Substitutions in a minibinder against the ATP synthase epsilon chain

The target is the ATP synthase epsilon chain from Bifidobacteriaceae: MADSDKSVMKVDIAASDRPIWSGEATYVVVPATNGAMGILPDHEPILSLLTEGKLVVTEPSGNKHSFLVRDGFVSFDSNTVTVAVEHSSQEEYGFPEEADGSPKGKA

The starting design is a 71-residue minibinder: SKEEIEKEYEYYKEQIKEILEKYKKLKNNEFFKALKKFFEDLVKYGKPDDPKAVFYLKIALRGFKVLVKLQ

This is the structural model for those sequences.
Amino acid sequence: MADSDKSVMKVDIAASDRPIWSGEATYVVVPATNGAMGILPDHEPILSLLTEGKLVVTEPSGNKHSFLVRDGFVSFDSNTVTVAVEHSSQEEYGFPEEADGSPKGKA
Amino acid sequence: SKEEIEKEYEYYKEQIKEILEKYKKLKNNEFFKALKKFFEDLVKYGKPDDPKAVFYLKIALRGFKVLVKLQ
Repeated sequence: MADSDKSVMKVDIAASDRPIWSGEATYVVVPATNGAMGILPDHEPILSLLTEGKLVVTEPSGNKHSFLVRDGFVSFDSNTVTVAVEHSSQEEYGFPEEADGSPKGKA
Repeated sequence: SKEEIEKEYEYYKEQIKEILEKYKKLKNNEFFKALKKFFEDLVKYGKPDDPKAVFYLKIALRGFKVLVKLQ
């Protein structure tokens, strides 16, 4: 729930047949077709096509979540980031891994 | 309930259909085509009484609304 219109973003990431992740963020980097693109709160509306790559969400806590995504789109408006990847019934894209090399993760 | 979910599904589906009709001149726009394809896949694979299907339609509708706003 928004608490007094603070500068955070709502993020929804989904494929056409399953949800992937939802949460809050202060920064989102997406693999746009012309290169990685960063999204910050209060940005003007964005609509961009995505290619295969890593999507990174930075939560207000500073924790980061990485998702491997494939073709799709990102839209942004009114501090809501919406990521949709194309449906793929054979593989799950955008499935979160544990943060790569997180302090808790060894490998 | 299932009835409430189905009502939401039809609502969002109809909202998107209205945009597709109203903005038919955007049919060659790359973003419009991507959003339309995503919507068509949602309708093909989704079940109207599944909350996930409703959520996906909300995702698609958000994309269409941004596209329209950018015009």

The site lies mostly on the target's strands. The binder's second helix sets F31 against target L47, S48 and L49, and L35 and F38 against target F73. Its third helix runs from target P19 across to S75, with salt bridges from binder R62 to target D12 and from binder K69 to target D77.

All structures and binding outcomes here are computed, not measured. Each mutant is built on and compared with the best design so far, called the template.

Binder F38 rests against target S16, F73 and A84. Does F38->L tighten or loosen binding? It loosens it, according to the prediction. The mutant has no reliable placement on the target, but leucine plausibly covers less of this largely nonpolar patch than the ring does.

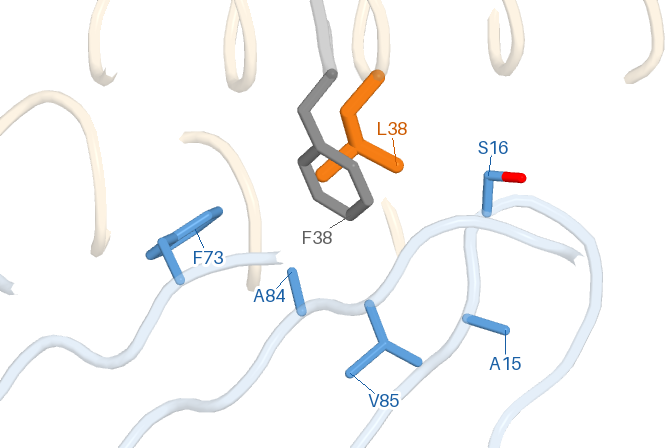
F38->L near target S16, F73 and A84, with the old side chain in gray, the new one in orange and target residues in blue. In every panel, a dashed line is a polar contact in that particular model; the discussion ignores those that don't recur across predictions.

Where does F38->V, at the same patch, stand relative to the template? Behind it in predicted binding, again with an uncertain pose. Valine and leucine are both hydrophobic, so the position seems to need phenylalanine's size or flat shape as well.

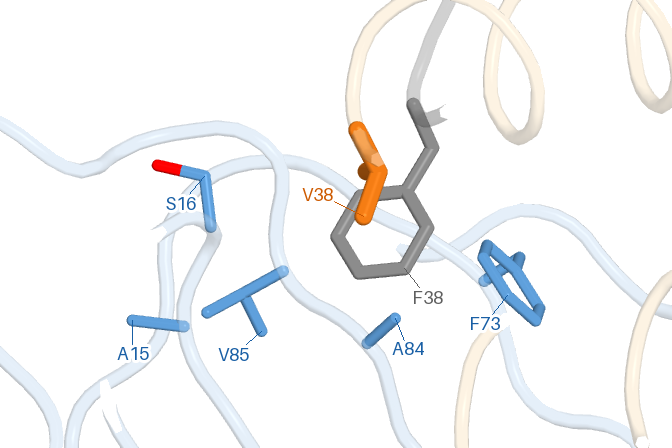
F38->V beside target S16, F73 and A84.

Binder E30, on the second helix, only grazes target L49. Would E30->M disrupt binding? Yes, modelled binding weakens. There is no dependable pose to explain why, though trading a charge for a greasy chain may be costly at the interface's rim.

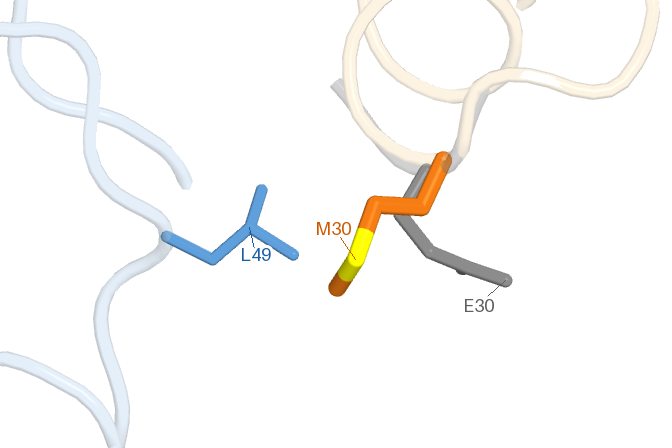
E30->M next to target L49.

Farther along that helix, binder D41 just brushes target S16. Is there any benefit from D41->K? Yes, a predicted one, and this mutant becomes the template. The lysine forms a salt bridge with target E86, which probably outweighs the lost contacts of binder L42 with target S16 and binder K52 with target P19.

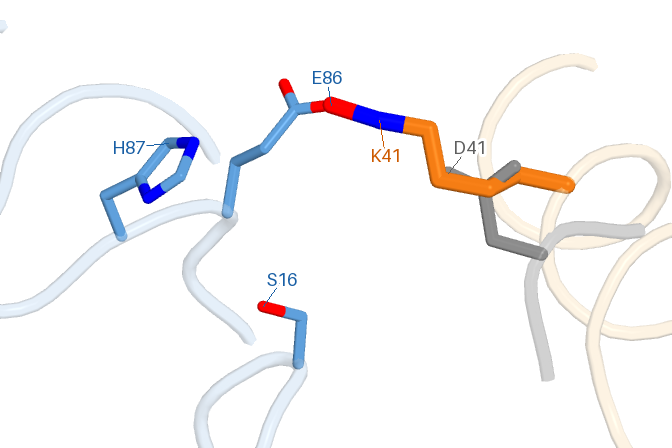
D41->K with target S16, E86 and H87.

Suppose someone claims that E30->F, at the glancing contact with target L49, makes a better binder. Should we agree? No, it is predicted to bind far worse. No clear binding arrangement emerges, and a nearby leucine is apparently not reason enough to add a hydrophobic ring.

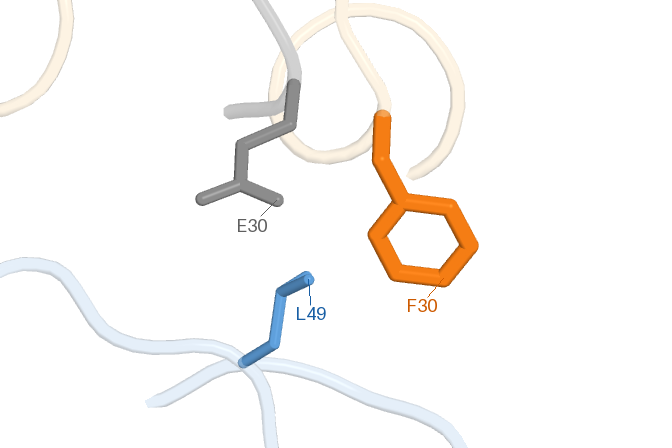
E30->F beside target L49.

On the third helix, binder F55 lies against target D12 and A14. With F55->K, is binding tighter or looser? Much looser, by the look of the model. The lysine pairs with target D12 and hydrogen-bonds to S22, but binder R62 loses its salt bridge to D12 and its hydrogen bond to target T82. The new charge may compete with the arginine for one partner.

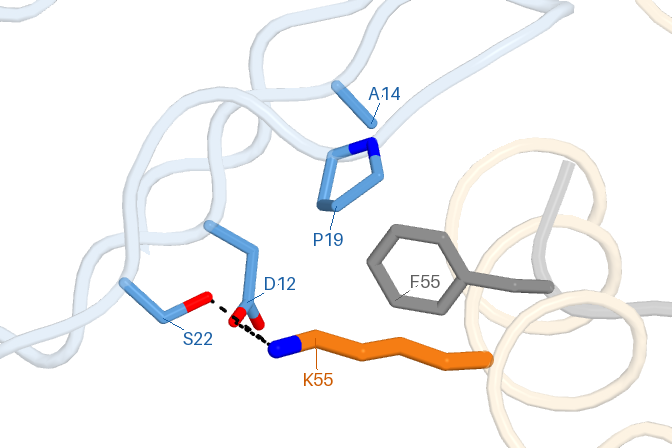
F55->K among target D12, A14, P19 and S22.

How does F55->I, replacing the same ring over target D12 and A14, compare with the template? It falls behind in computed binding. Isoleucine keeps no lasting contact with the target, and binder K69 loses its packing against target D77. The branched side chain probably lacks the ring's reach.

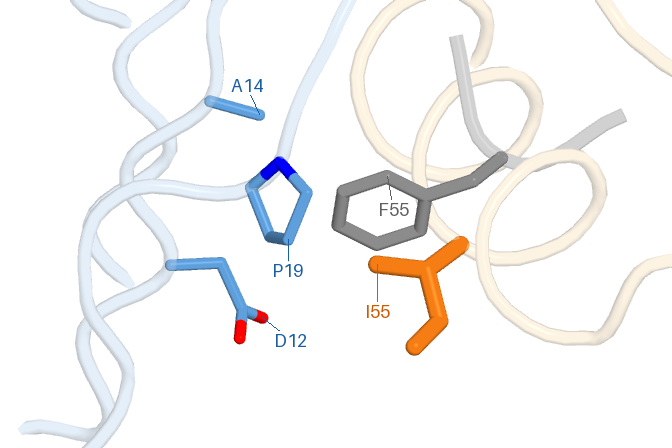
F55->I near target D12, A14 and P19.

One turn along, binder I59 sits against target T82 and A84. Would I59->F disrupt binding? Yes, severely, the prediction says. With no trustworthy pose the cause is a guess, but a ring may be too bulky where the helix lies close to the strands.

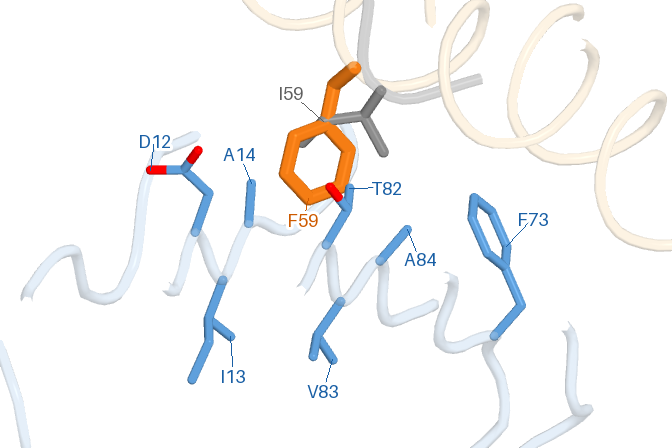
I59->F facing target D12, F73, T82 and A84.

Is anything gained from E30->Y, where the binder's glutamate skims target L49? Nothing, and the predicted loss is large. The mutant cannot be placed with confidence, and tyrosine's hydroxyl seems to do little to make a ring acceptable here.

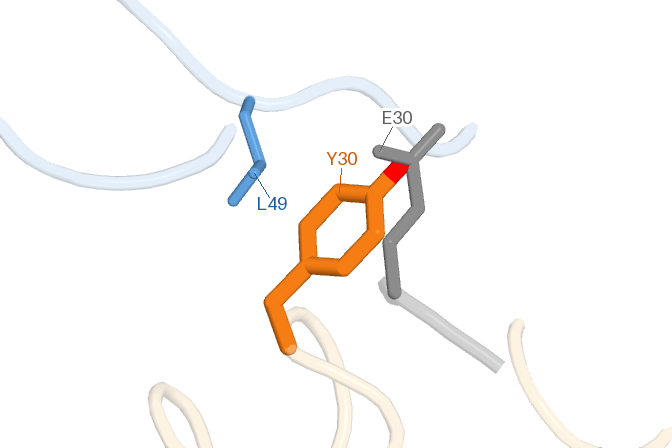
E30->Y alongside target L49.

Binder Y56, on the third helix, leans on target A14, A15 and S16. Is it fair to say Y56->K binds better? No, it is expected to bind worse. Lysine touches target A14 and I20 and hydrogen-bonds to the backbone of A15, S16 and R18, while binder K69 stops packing against target D77. Those new bonds may not repay the cost of pulling a charge out of water.

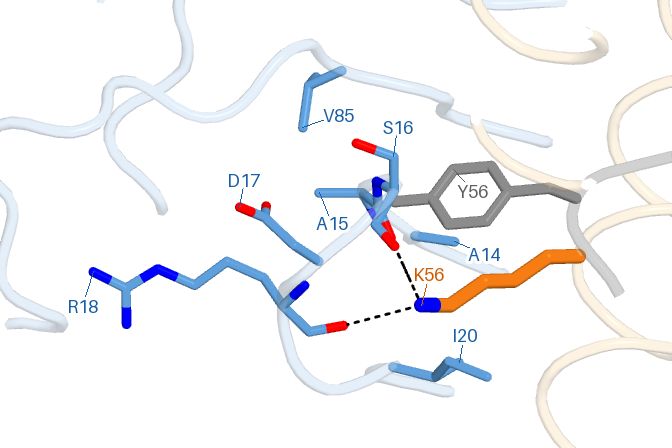
Y56->K with target A14, A15, S16, R18 and I20.

Near the binder's end, L70 makes faint contact with target P45 and L47. Does L70->Y tighten or loosen the grip? It loosens it greatly in the model, leaving no settled pose. Tyrosine may be too large or too polar, though such light contacts hardly explain so big a drop.

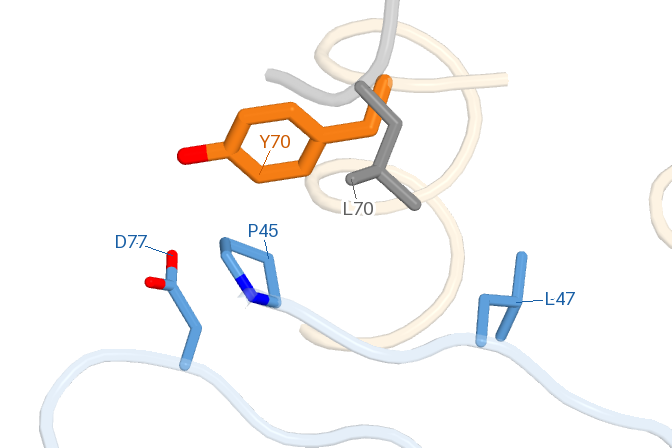
L70->Y near target P45, L47 and D77.

F55->L puts another nonpolar side chain in place of the ring on target D12 and A14. Where does this mutant stand? Far behind the template in predicted binding. Leucine finds no stable contact, and binder R62 loses its D12 salt bridge and its hold on target T82. This suggests the ring helps position the arginine.

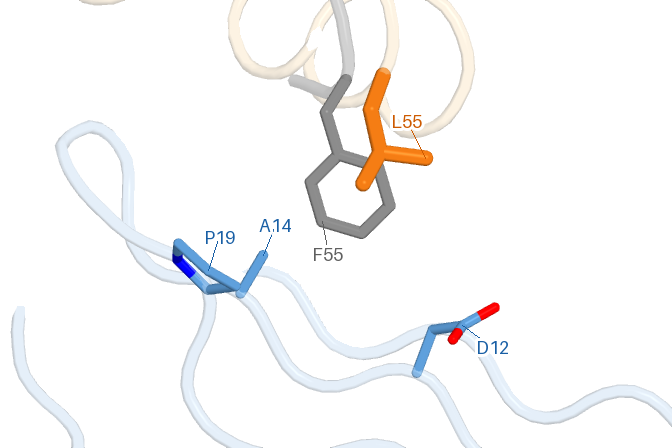
F55->L beside target D12, A14 and P19.

Y56->G removes the side chain that meets target A14, A15 and S16. Would that disrupt binding? No, it greatly enhances predicted binding, and G56 joins K41 in the template. Glycine has no persistent contact itself, but binder F38 now reaches target A15, while binder L42 and K52 regain target S16 and P19, respectively. A long side chain here, whether tyrosine or lysine, probably keeps its neighbours from settling onto the target.

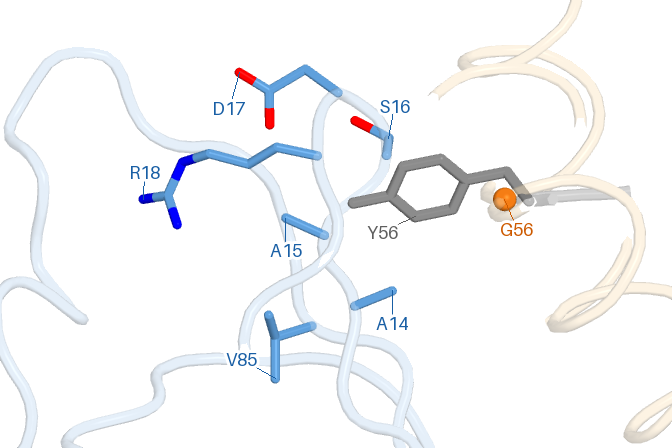
Y56->G by target A14, A15, S16, D17 and R18.

Binder F55 now covers target D12, A14 and P19. Does F55->R bring any benefit? None, as it is a major liability in the model. The arginine touches target P19, pairs with D12 and hydrogen-bonds to the backbone of I13 and W21. As with lysine, binder R62 loses its bonds to target D12 and T82, again suggesting competition.

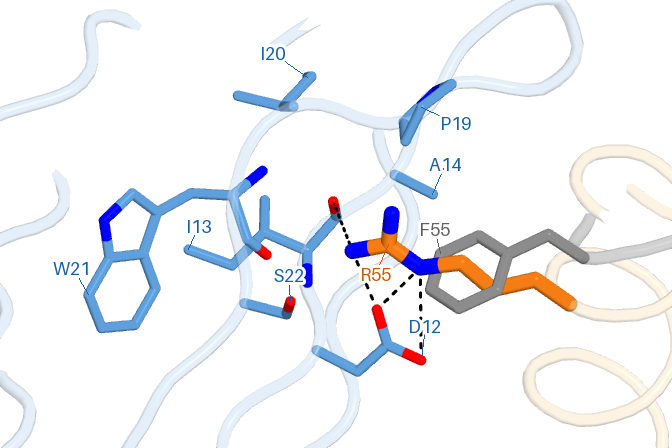
F55->R among target D12, I13, P19 and W21.

Would you agree that F55->Y, over the same three target residues, makes a better binder? The prediction disagrees, putting it about equal, so F55 stays. Tyrosine preserves the packing and adds hydrogen bonds to target D12 and S22. The ring seems to do the work, with the hydroxyl perhaps just trading water for protein partners.

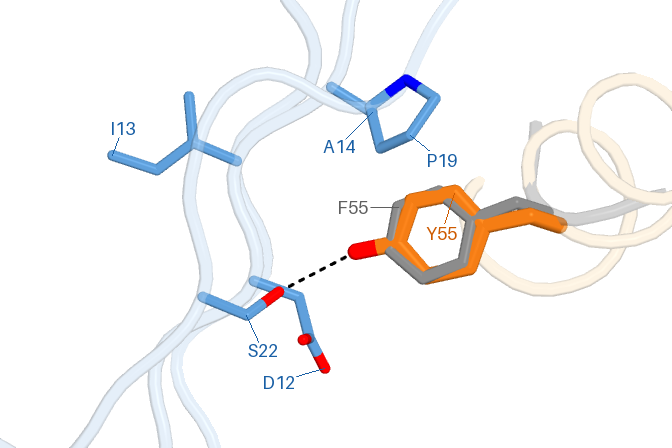
F55->Y with target D12, A14, P19 and S22.

With L70->N, where the binder lightly meets target P45 and L47, is binding tightened or loosened? Sharply loosened, as modelled, and the pose is again unclear. Since both a small polar residue and a large ring fare poorly, leucine may matter for hydrophobic fit or for the binder's own fold.

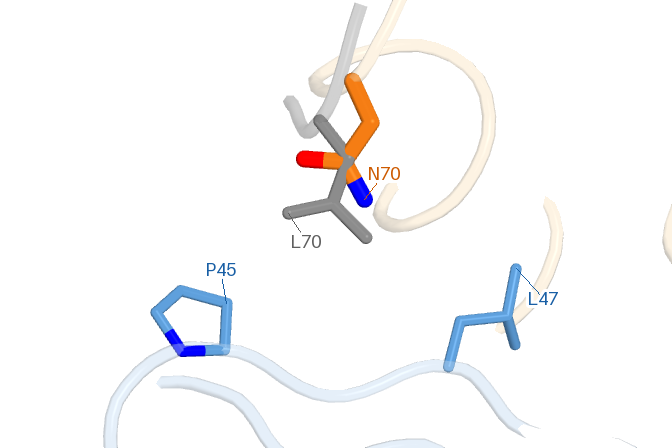
L70->N next to target P45 and L47.

Binder L42, on the second helix, touches target S16. Where does L42->V stand against the template? Ahead in predicted binding, so it is carried forward. Valine touches the same serine, and the contacts do not explain the gain. A shorter side chain may simply sit more comfortably against this loop.

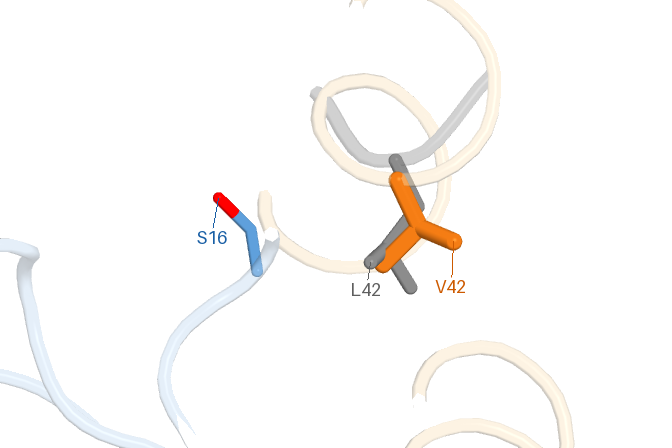
L42->V against target S16.

Would E30->K, reversing the charge that grazes target L49, disrupt binding? No, computed binding looks undisturbed, and the template keeps E30. Lysine rests against L49 to no evident advantage. The position seems to prefer a charged, water-friendly side chain of either sign.

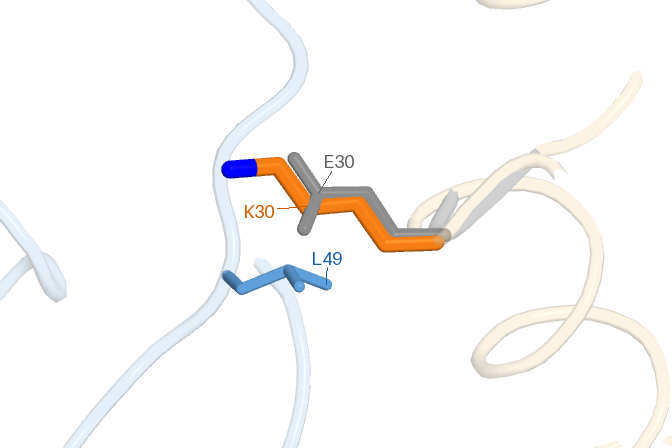
E30->K near target L49.

Is there any benefit in F55->D, swapping the ring over target D12, A14 and P19 for an acid? No, it is a predicted liability. Aspartate holds no regular contact, binder K52 loses target R18, and binder K69 loses target P45. It is probably too short, and may be repelled by D12.

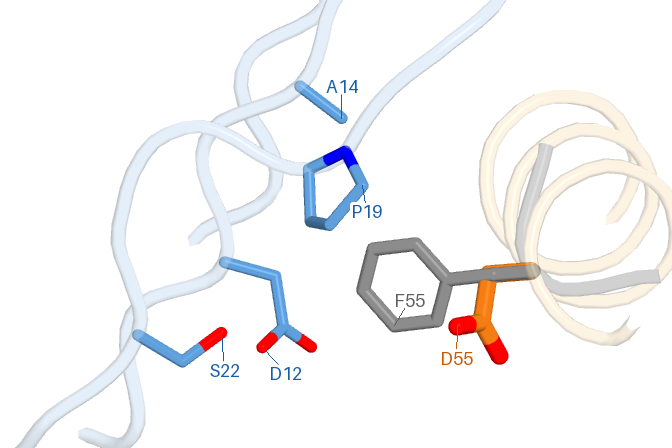
F55->D facing target D12, A14, P19 and S22.

The best design of the series carries D41->K/L42->V/Y56->G and is predicted to bind far better than the start, with a confidently modelled interface: SKEEIEKEYEYYKEQIKEILEKYKKLKNNEFFKALKKFFEKVVKYGKPDDPKAVFGLKIALRGFKVLVKLQ

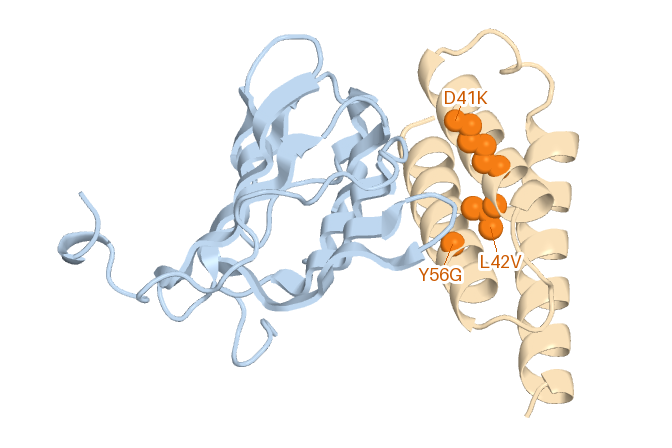
The final complex, with the target in pale blue, the binder in pale orange and side chains that differ from the start as orange spheres.

For this target, the predictions favor a hydrophobic face flanked by salt bridges. Binder position 38 does best with phenylalanine against target F73 and A84, and position 55 needs an aromatic ring, phenylalanine or tyrosine, over target D12, A14 and P19. Isoleucine suits position 59 and leucine position 70. Binder F31, L35, V66 and L67 complete the packing, though they are not varied here. The salt bridges join binder K41, R62 and K69 to target E86, D12 and D77, respectively.

Near the target's S16 loop, the predictions favor less bulk, with glycine at binder position 56 and valine at 42. They argue against hydrophobic or aromatic residues at 30, a ring at 59, and charged or aliphatic residues at 55. A positive charge at 55 is especially worth avoiding, since its salt bridge with target D12 appears to come at the expense of the one binder R62 already makes.